# A helical minibinder against GADD45 alpha

The surface this binder covers is mostly helical, with aromatic and aliphatic side chains bordered by charged ones. It belongs to a putative growth arrest and DNA damage-inducible protein GADD45 alpha, isoform X1, from Aspidochirotida sea cucumbers. The binder has 81 residues and meets it with two helices.

Target sequence: MTLGEGDFPTRINAAYEYEAGDLLKEVILQAKGENRITCGVYQVASKLNMNPKAVLLCLYADDCVADDVLSMHFALIKAFCWENTVPLMKASNHDALYELLKDMRVVPRTSSKGEDHEDDFPIGESVAVTPEDTFCVLIEVPEHKSESEDELLHHHHNMAQCNPLPMARLAS

Starting binder: NKKKKKKKIKEELKALELLKKMGIRALKKLIKRVEELAESGDDDDEEIEKIEEKIGEVKKAIKGLTKRYDEIEKELKKEDQ

Backbone model:
């Protein structure tokens, strides 16, 4: 099949965003198996601030736009990603995103030295990812990018030509 | 329970403080870019307008998070009583 004039439309349509969603799902599953996923606004912000060049892609669930606090978080993460050349993508369908991530286990951070702990978990034990943690997700660069990761970043680049906030639509 | 609620509040305060610092750093970079473009010439008016829109959005978010931080900090003090 011969591609038409230009490989991509001048307008992003829903089908293209679903293609990005299929690629994103594959990339998330791969990164999860390689322990390259960080969930939660604070944890994502910490990794972004510490080493933005080590980030493959930052994700923010689009379903949170109606929440004033989440909207403010997103505005700041968006600005930081733009100013530090970190690919940022909105993910449509937070429920689908959570389903991909809900079986992850994370080790809680230790408190600062010099203070008594009142943690609900012993140090060193893992805890389940909560739905709230999956509104903001970060994927670190691998040693060698897979074909899926290259394709997803290519989709992101093309969508960003038309819309500075590319959307990946996750099918239920 | 009070213990879990207090912990969630402290975690939110840490997140807001970090995001505010990151936002201020991004804001400084955006302002510097506007200043550099303004010095270079008239051809950049459309780009300056786009960056000034981003500056406005970031300033609004920083202000909102500062207000949210103060509200949560007051809530934490009530939980200590």
């Amino acid at each position: 099949m011969t591609l038409g004039e230009g490989d991509f439309p001048t307008r992003i349509n829903a089908a293209y965003e679903y293609e990005a969603g299929d690629l994103l799902k594959e990339v998330i599953l791969q990164a999860k198996g390689e322990n390259r996923i960080t969930c939660g606004v604070y944890q994502v912000a910490s990794k972004l601030n510490m080493n933005p060049k080590a980030v493959l892609l930052c994700l923010y669930a689009d379903d949170c736009v109606a929440d004033d606090v989440l909207s403010m978080h997103f505005a700041l993460i968006k600005a930081f990603c733009w100013e530090n050349t970190v690919p940022l993508m909105k993910a449509s369908n937070h429920d689908a995103l959570y389903e991909l991530l809900k079986d992850m286990r994370v080790v809680p951070r230790t408190s600062s030295k010099g203070e008594d702990h009142e943690d609900d978990f012993p140090i060193g034990e893992s805890v389940a990812v909560t739905p709230e943690d999956t509104f903001c997700v970060l994927i670190e660069v691998p040693e060698h990018k897979s074909e899926s990761e290259d394709e997803l970043l290519h989709h992101h680049h093309n969508m960003a030509q038309c819309n500075p906030l590319p959307m990946a639509r996750l099918a239920s | 329970n009070k213990k879990k609620k207090k912990k969630k509040i402290k975690e939110e305060l840490k997140a807001l403080e970090l995001l505010k610092k990151m936002g201020i750093r991004a804001l400084k970079k955006l302002i510097k870019r506007v200043e550099e473009l303004a010095e270079s010439g008239d051809d950049d008016d459309e780009e300056i307008e786009k960056i000034e829109e981003k500056i406005g959005e970031v300033k609004k978010a920083i202000k909102g998070l500062t207000k949210r931080y103060d509200e949560i900090e007051k809530e934490l003090k009530k939980e200590d009583q």

Every structure and binding outcome here is a prediction, with no affinity measurement behind it. Each round changes two binder residues in the reference, the best design so far, which is initially the starting binder.

## The first helix and the surface around target Phe80

Round 1 puts isoleucine in place of Arg25 and alanine in place of Arg33, and predicted binding is essentially unchanged. Arg25 hydrogen-bonds to target Asn49, whereas isoleucine only grazes Asn49 and Phe80. Alanine gives up Arg33's salt bridge to target Glu83. Neither polar link seems essential, and the reference stays.

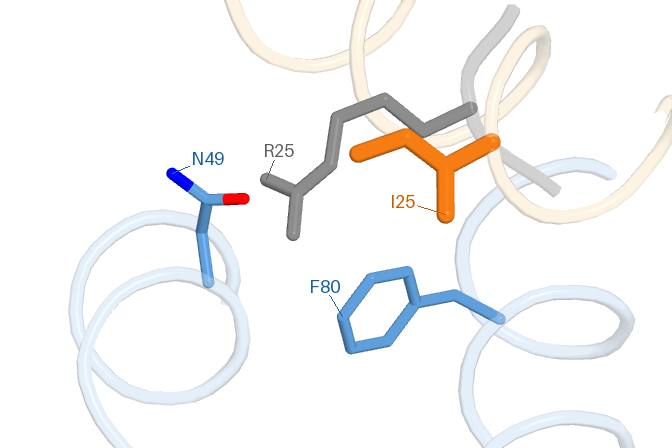
Isoleucine in place of Arg25 near target Asn49 and Phe80, with the old side chain gray, the new one orange and target residues blue. Throughout, dashed lines are the polar contacts of just the one model drawn; some don't hold up in repeat predictions, and the text doesn't count them.

With histidine in place of Lys14 and methionine in place of Ala26, round 2 is a poorer predicted binder. Lys14 lies against target Tyr42, which histidine hardly reaches. Methionine extends alanine's contact with target Ala79 to Leu76 and Phe80, but binder Leu19, Met22 and Lys29 lose their respective contacts with target Ile77, Leu48 and Asn84. The extra bulk may unseat the helix.

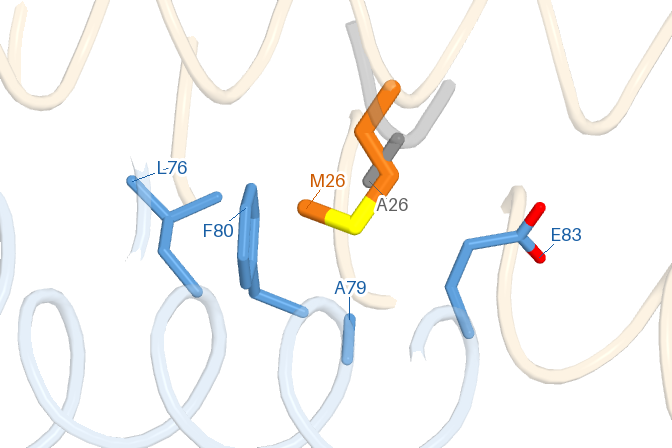
Methionine in place of Ala26, with target Leu76, Ala79, Phe80 and Glu83.

Round 3, with serine in place of Ala26 and arginine in place of Leu30, underperforms in silico. Serine trades packing on target Ala79 for a hydrogen bond to Glu83. Arginine keeps leucine's contact with target Glu83 and adds Trp82. Meanwhile, the binder loses its Met22 contact with target Leu48 and the polar links from Lys29 and Arg33, so the new interactions may simply displace old ones.

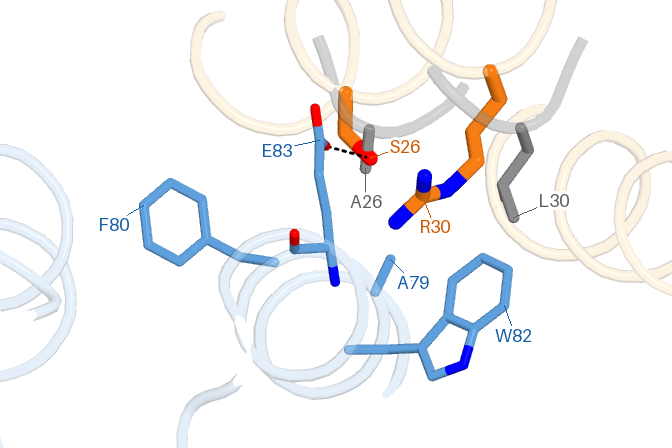
Serine in place of Ala26 and arginine in place of Leu30, with target Ala79, Phe80, Trp82 and Glu83.

Round 4 pairs methionine in place of Lys4 with arginine in place of Leu30, and predicted binding is probably reduced. Neither residue at position 4 holds on to the target. Arg30 lies against target Trp82 and now forms a salt bridge with Glu83, while binder Arg33 loses its own and Met22 again leaves target Leu48. The two arginines may compete for one carboxylate.

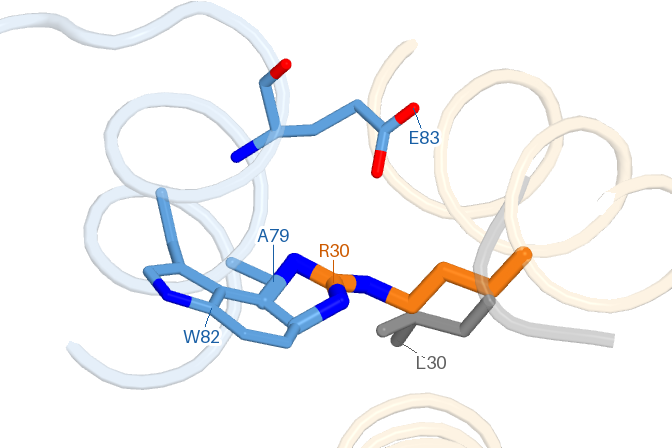
Arginine in place of Leu30, with target Ala79, Trp82 and Glu83.

Arginine in place of Lys7 and tyrosine in place of Ala26 make round 5 a poorer predicted binder. Despite keeping the charge, arginine drops Lys7's salt bridge to target Asp119. Tyrosine touches target Ala79 and Glu83, but binder Met22, Lys29 and Leu30 each lose a contact. As with methionine, a large side chain at 26 may crowd its neighbours off the surface.

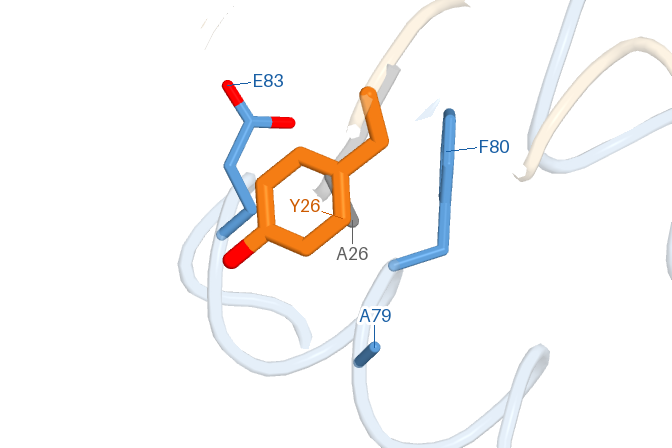
Tyrosine in place of Ala26, with target Ala79, Phe80 and Glu83.

## The second helix against target Met72 and Leu76

Round 6 has leucine in place of Lys7 and valine in place of Ala61, and predicted binding is sharply reduced. In the reference, Ala61 on the second helix rests on target Met72 and Leu76. The variant has no reliable placement, so its contacts cannot be read. Leucine cannot form Lys7's salt bridge, and branched valine may not fit where alanine does.

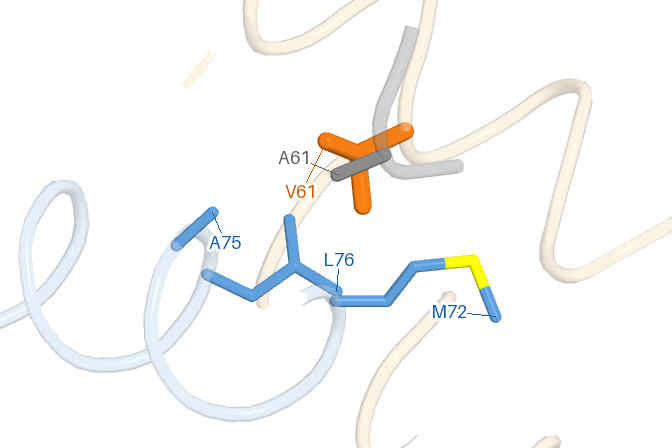
Valine in place of Ala61, with target Met72, Ala75 and Leu76.

Round 7, with histidine in place of Gly64 and phenylalanine in place of Leu65, underperforms badly in silico. Histidine presses on target Met72, which glycine only brushes, and phenylalanine adds target His73 to leucine's Met72 and Leu76 contacts. On the first helix, however, Leu19, Met22 and Lys29 lose the same contacts as in round 2. Rings here may wedge the binder away.

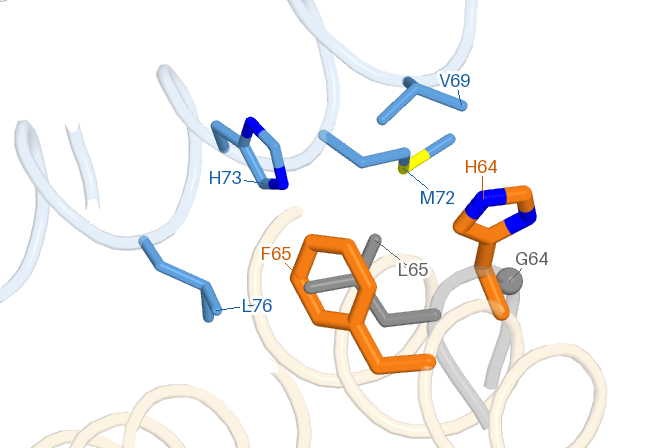
Histidine in place of Gly64 and phenylalanine in place of Leu65, with target Val69, Met72, His73 and Leu76.

Glutamate in place of Ala15 and valine in place of Ala61 give a far poorer predicted binder in round 8. Ala15, on the first helix, touches target Tyr42 in the reference, but the variant's position is too uncertain to show what glutamate does. Val61 is common to this round and round 6, making it the likelier cause.

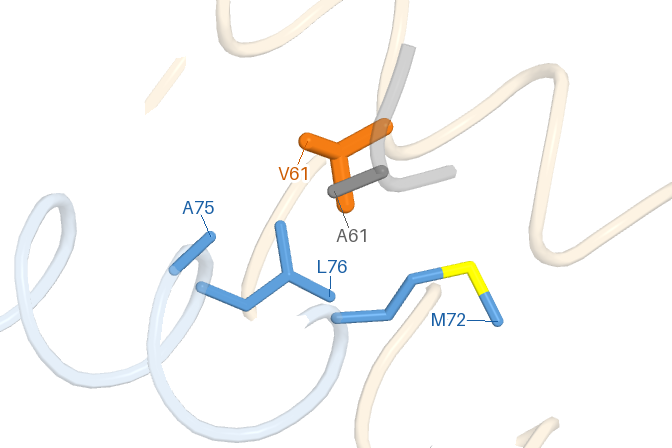
Valine in place of Ala61, beside target Met72, Ala75 and Leu76.

Round 9 puts tyrosine in place of both Arg25 and Ala61, and predicted binding is greatly reduced. Again, no dependable complex emerges. Since round 1 gives up Arg25's hydrogen bond to target Asn49 without evident cost, suspicion falls on the large ring at 61, facing target Met72 and Leu76.

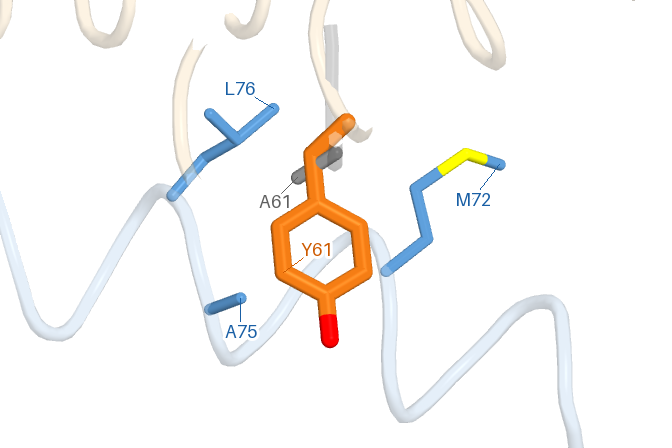
Tyrosine in place of Ala61, with target Met72, Ala75 and Leu76.

## The binder's N-terminal end and the face around target His73

With arginine in place of Lys4 and glutamate in place of Lys14, round 10 leaves predicted binding about level. Position 4 still has no lasting contact. Position 14 exchanges packing on target Tyr42 for a salt bridge to Arg109 in a target loop. The trade appears even, and neither change is kept.

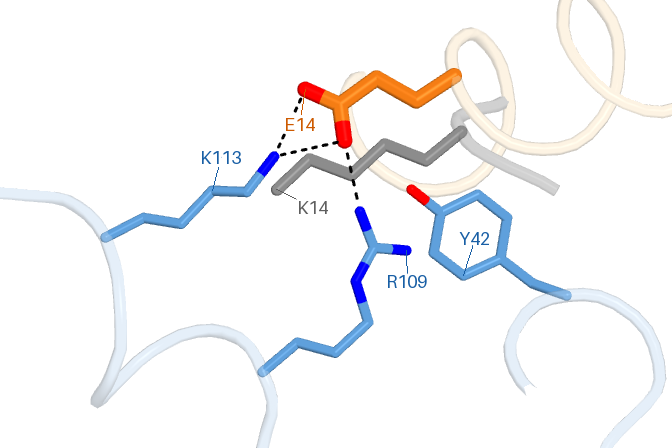
Glutamate in place of Lys14, with target Tyr42, Arg109 and Lys113.

Round 11, with leucine in place of Lys3 and lysine in place of Leu65, is a much poorer predicted binder. Position 3 loses only a glancing touch on target Glu118 and Asp119. Lys65 keeps leucine's packing, adds target His73, and hydrogen-bonds to both His73 and the backbone of target Val69. These gains do not explain the outcome, though confining a long, charged side chain near nonpolar ones could be costly.

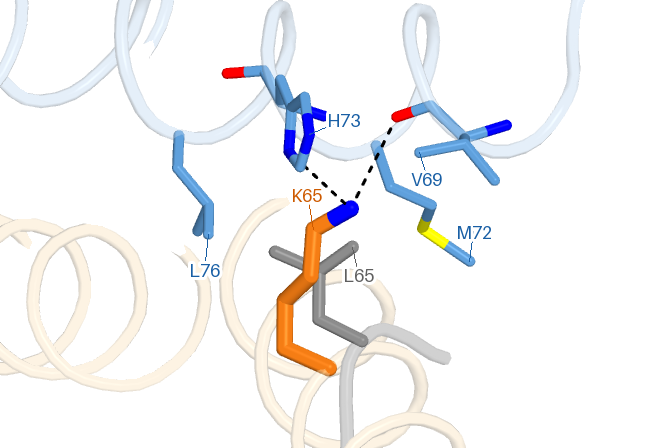
Lysine in place of Leu65, with target Val69, Met72, His73 and Leu76.

Predicted binding is about the same in round 12, which has glycine in place of Lys3 and leucine in place of Gly64. Glycine makes no steady contact, leucine merely skims target Met72 as Gly64 does, and binder Leu65 slips off target Leu76. The reference stands. This tolerance suggests that position 65 is the main trouble in rounds 7 and 11.

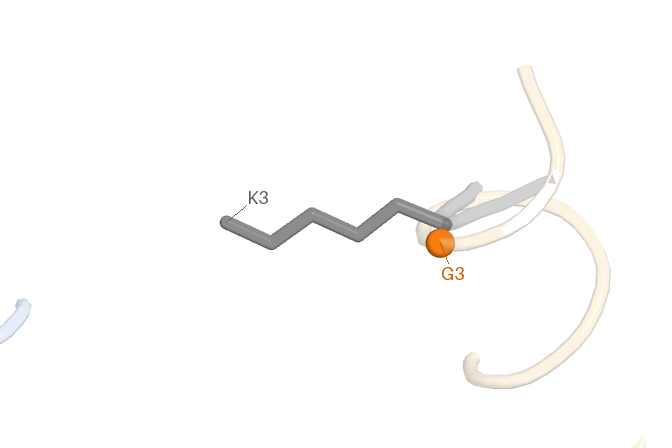
Glycine in place of Lys3, with the old binder laid onto the new pose and no target residue close enough to draw.

## The surface running from target Tyr42 to Phe80

Round 13 has histidine in place of Met22 and tryptophan in place of Ala61, and it underperforms severely in silico. In the reference, Met22 on the first helix nestles among target Ala45, Leu48, Asn49 and Phe80. The variant cannot be placed with confidence. A polar ring may suit that site badly, but every enlargement of Ala61 accompanies this same result, so histidine cannot be judged separately.

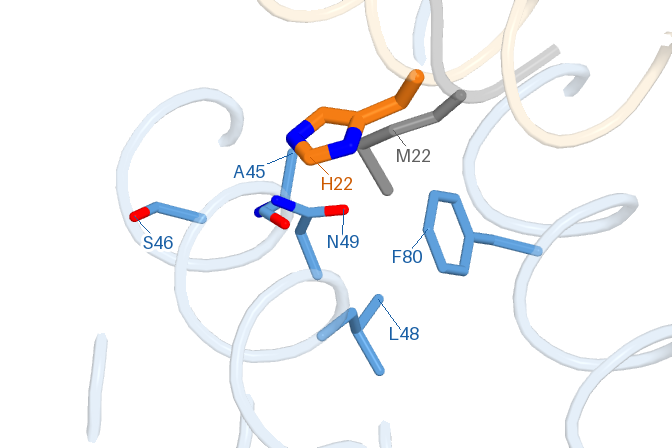
Histidine in place of Met22, with target Ala45, Ser46, Leu48, Asn49 and Phe80.

With glutamate in place of Ala15 and leucine in place of Met22, round 14 is a better predicted binder. Glutamate keeps the contact with target Tyr42. Leucine retains target Ala45, Asn49 and Phe80 but not Leu48, so that contact appears dispensable. Binder Arg25 and Ala26 now reach target Phe80, and Lys29 hydrogen-bonds to the backbone of target Glu83. The shorter leucine may let the helix settle closer, although the credit cannot be divided. Both changes enter the reference, and glutamate's presence here further implicates Val61 in round 8.

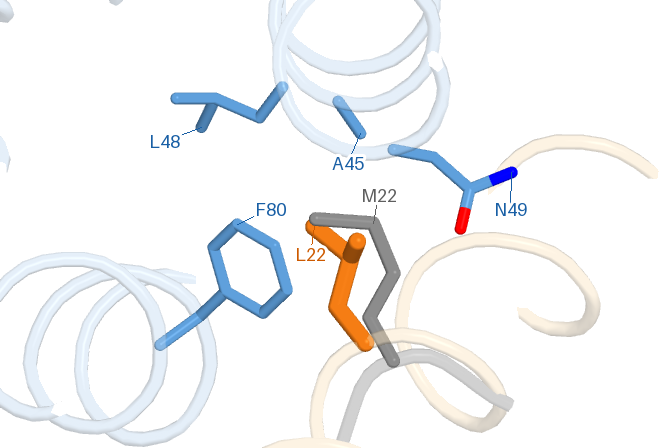
Leucine in place of Met22, with target Ala45, Leu48, Asn49 and Phe80.

Round 15 puts glutamine in place of Glu11 and lysine in place of Glu17, leaving predicted binding essentially unchanged. Glu11 lies against target Arg109, while glutamine only brushes Tyr42. Position 17 has no steady partner with either charge. Both first-helix positions seem peripheral, and the round 14 design remains the reference.

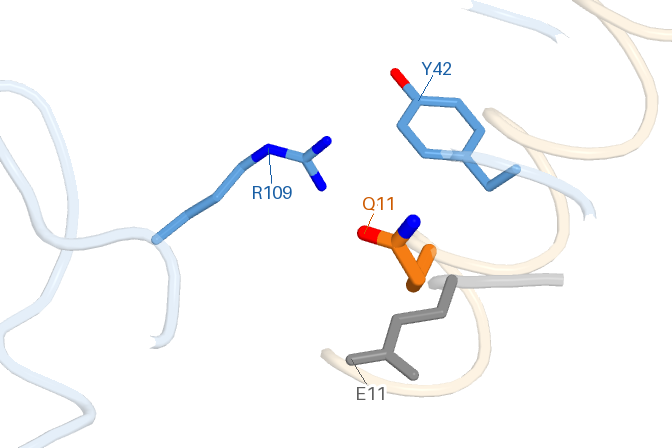
Glutamine in place of Glu11, with target Tyr42 and Arg109.

Round 16, with proline in place of Ala26 and serine in place of Leu65, outperforms the reference in silico. Proline keeps alanine's packing on target Ala79 and Phe80 and adds Glu83. Serine only grazes target Met72 and Leu76, where leucine packs against both and His73. Binder Glu15 and Leu16 now meet target His73, and Leu19 gains Ala45. Binder Arg25 leaves target Asn49 and Phe80, and Lys29 loses its backbone hydrogen bond.

Proline usually disturbs a helix, but it is compact and nonpolar, unlike the other replacements at 26, and may help reseat this one. Serine may make room around target His73. Neither effect is isolated, and both changes are kept.

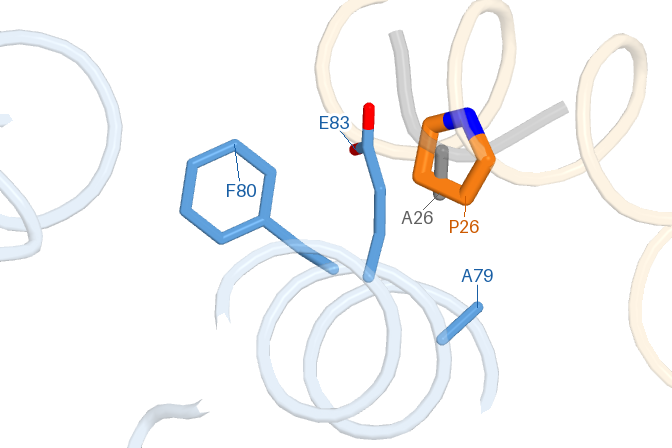
Proline in place of Ala26, with target Ala79, Phe80 and Glu83.

## The whole interface

The best design is that of round 16, carrying Glu15, Leu22, Pro26 and Ser65. It is a far better predicted binder than the start, with a confidently modelled interface.

Final binder: NKKKKKKKIKEELKELELLKKLGIRPLKKLIKRVEELAESGDDDDEEIEKIEEKIGEVKKAIKGSTKRYDEIEKELKKEDQ

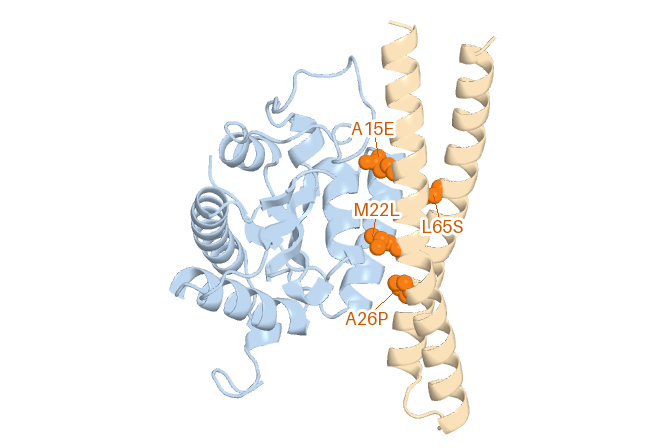
The final complex, with the target pale blue, the binder pale orange and side chains that differ from the start as orange spheres.

The predictions favor an aliphatic ridge on the binder's first helix. Leu18 covers target Tyr42, Ala45 and Ser46; Leu19 meets Val41, Ala45, His73, Leu76 and Ile77; and Leu22 bridges Ala45, Asn49 and Phe80. Binder Leu16 and Leu30 extend it to target His73 and Trp82, though positions 16, 18 and 19 are never varied. Position 26 appears to need a compact nonpolar residue against target Ala79 and Phe80.

Complementary charges border this core in the model. Binder Glu15 pairs with target Arg109 and hydrogen-bonds to the Tyr42 backbone, binder Arg25 and Lys29 pair with target Glu83, and binder Glu57 pairs with target Lys78. Binder positions 3, 4, 11 and 17 appear to matter little.

On the second helix, the predictions favor small side chains facing target Met72 and Leu76: alanine at 61 and, alongside Pro26, serine at 65. They weigh most heavily against enlarging 61 or putting phenylalanine or lysine at 65, and less heavily against methionine, tyrosine or serine at 26 and arginine at 30. Since several poorer predicted binders gain contacts at the changed residue, what they favor is a side chain that leaves the rest of the interface well seated.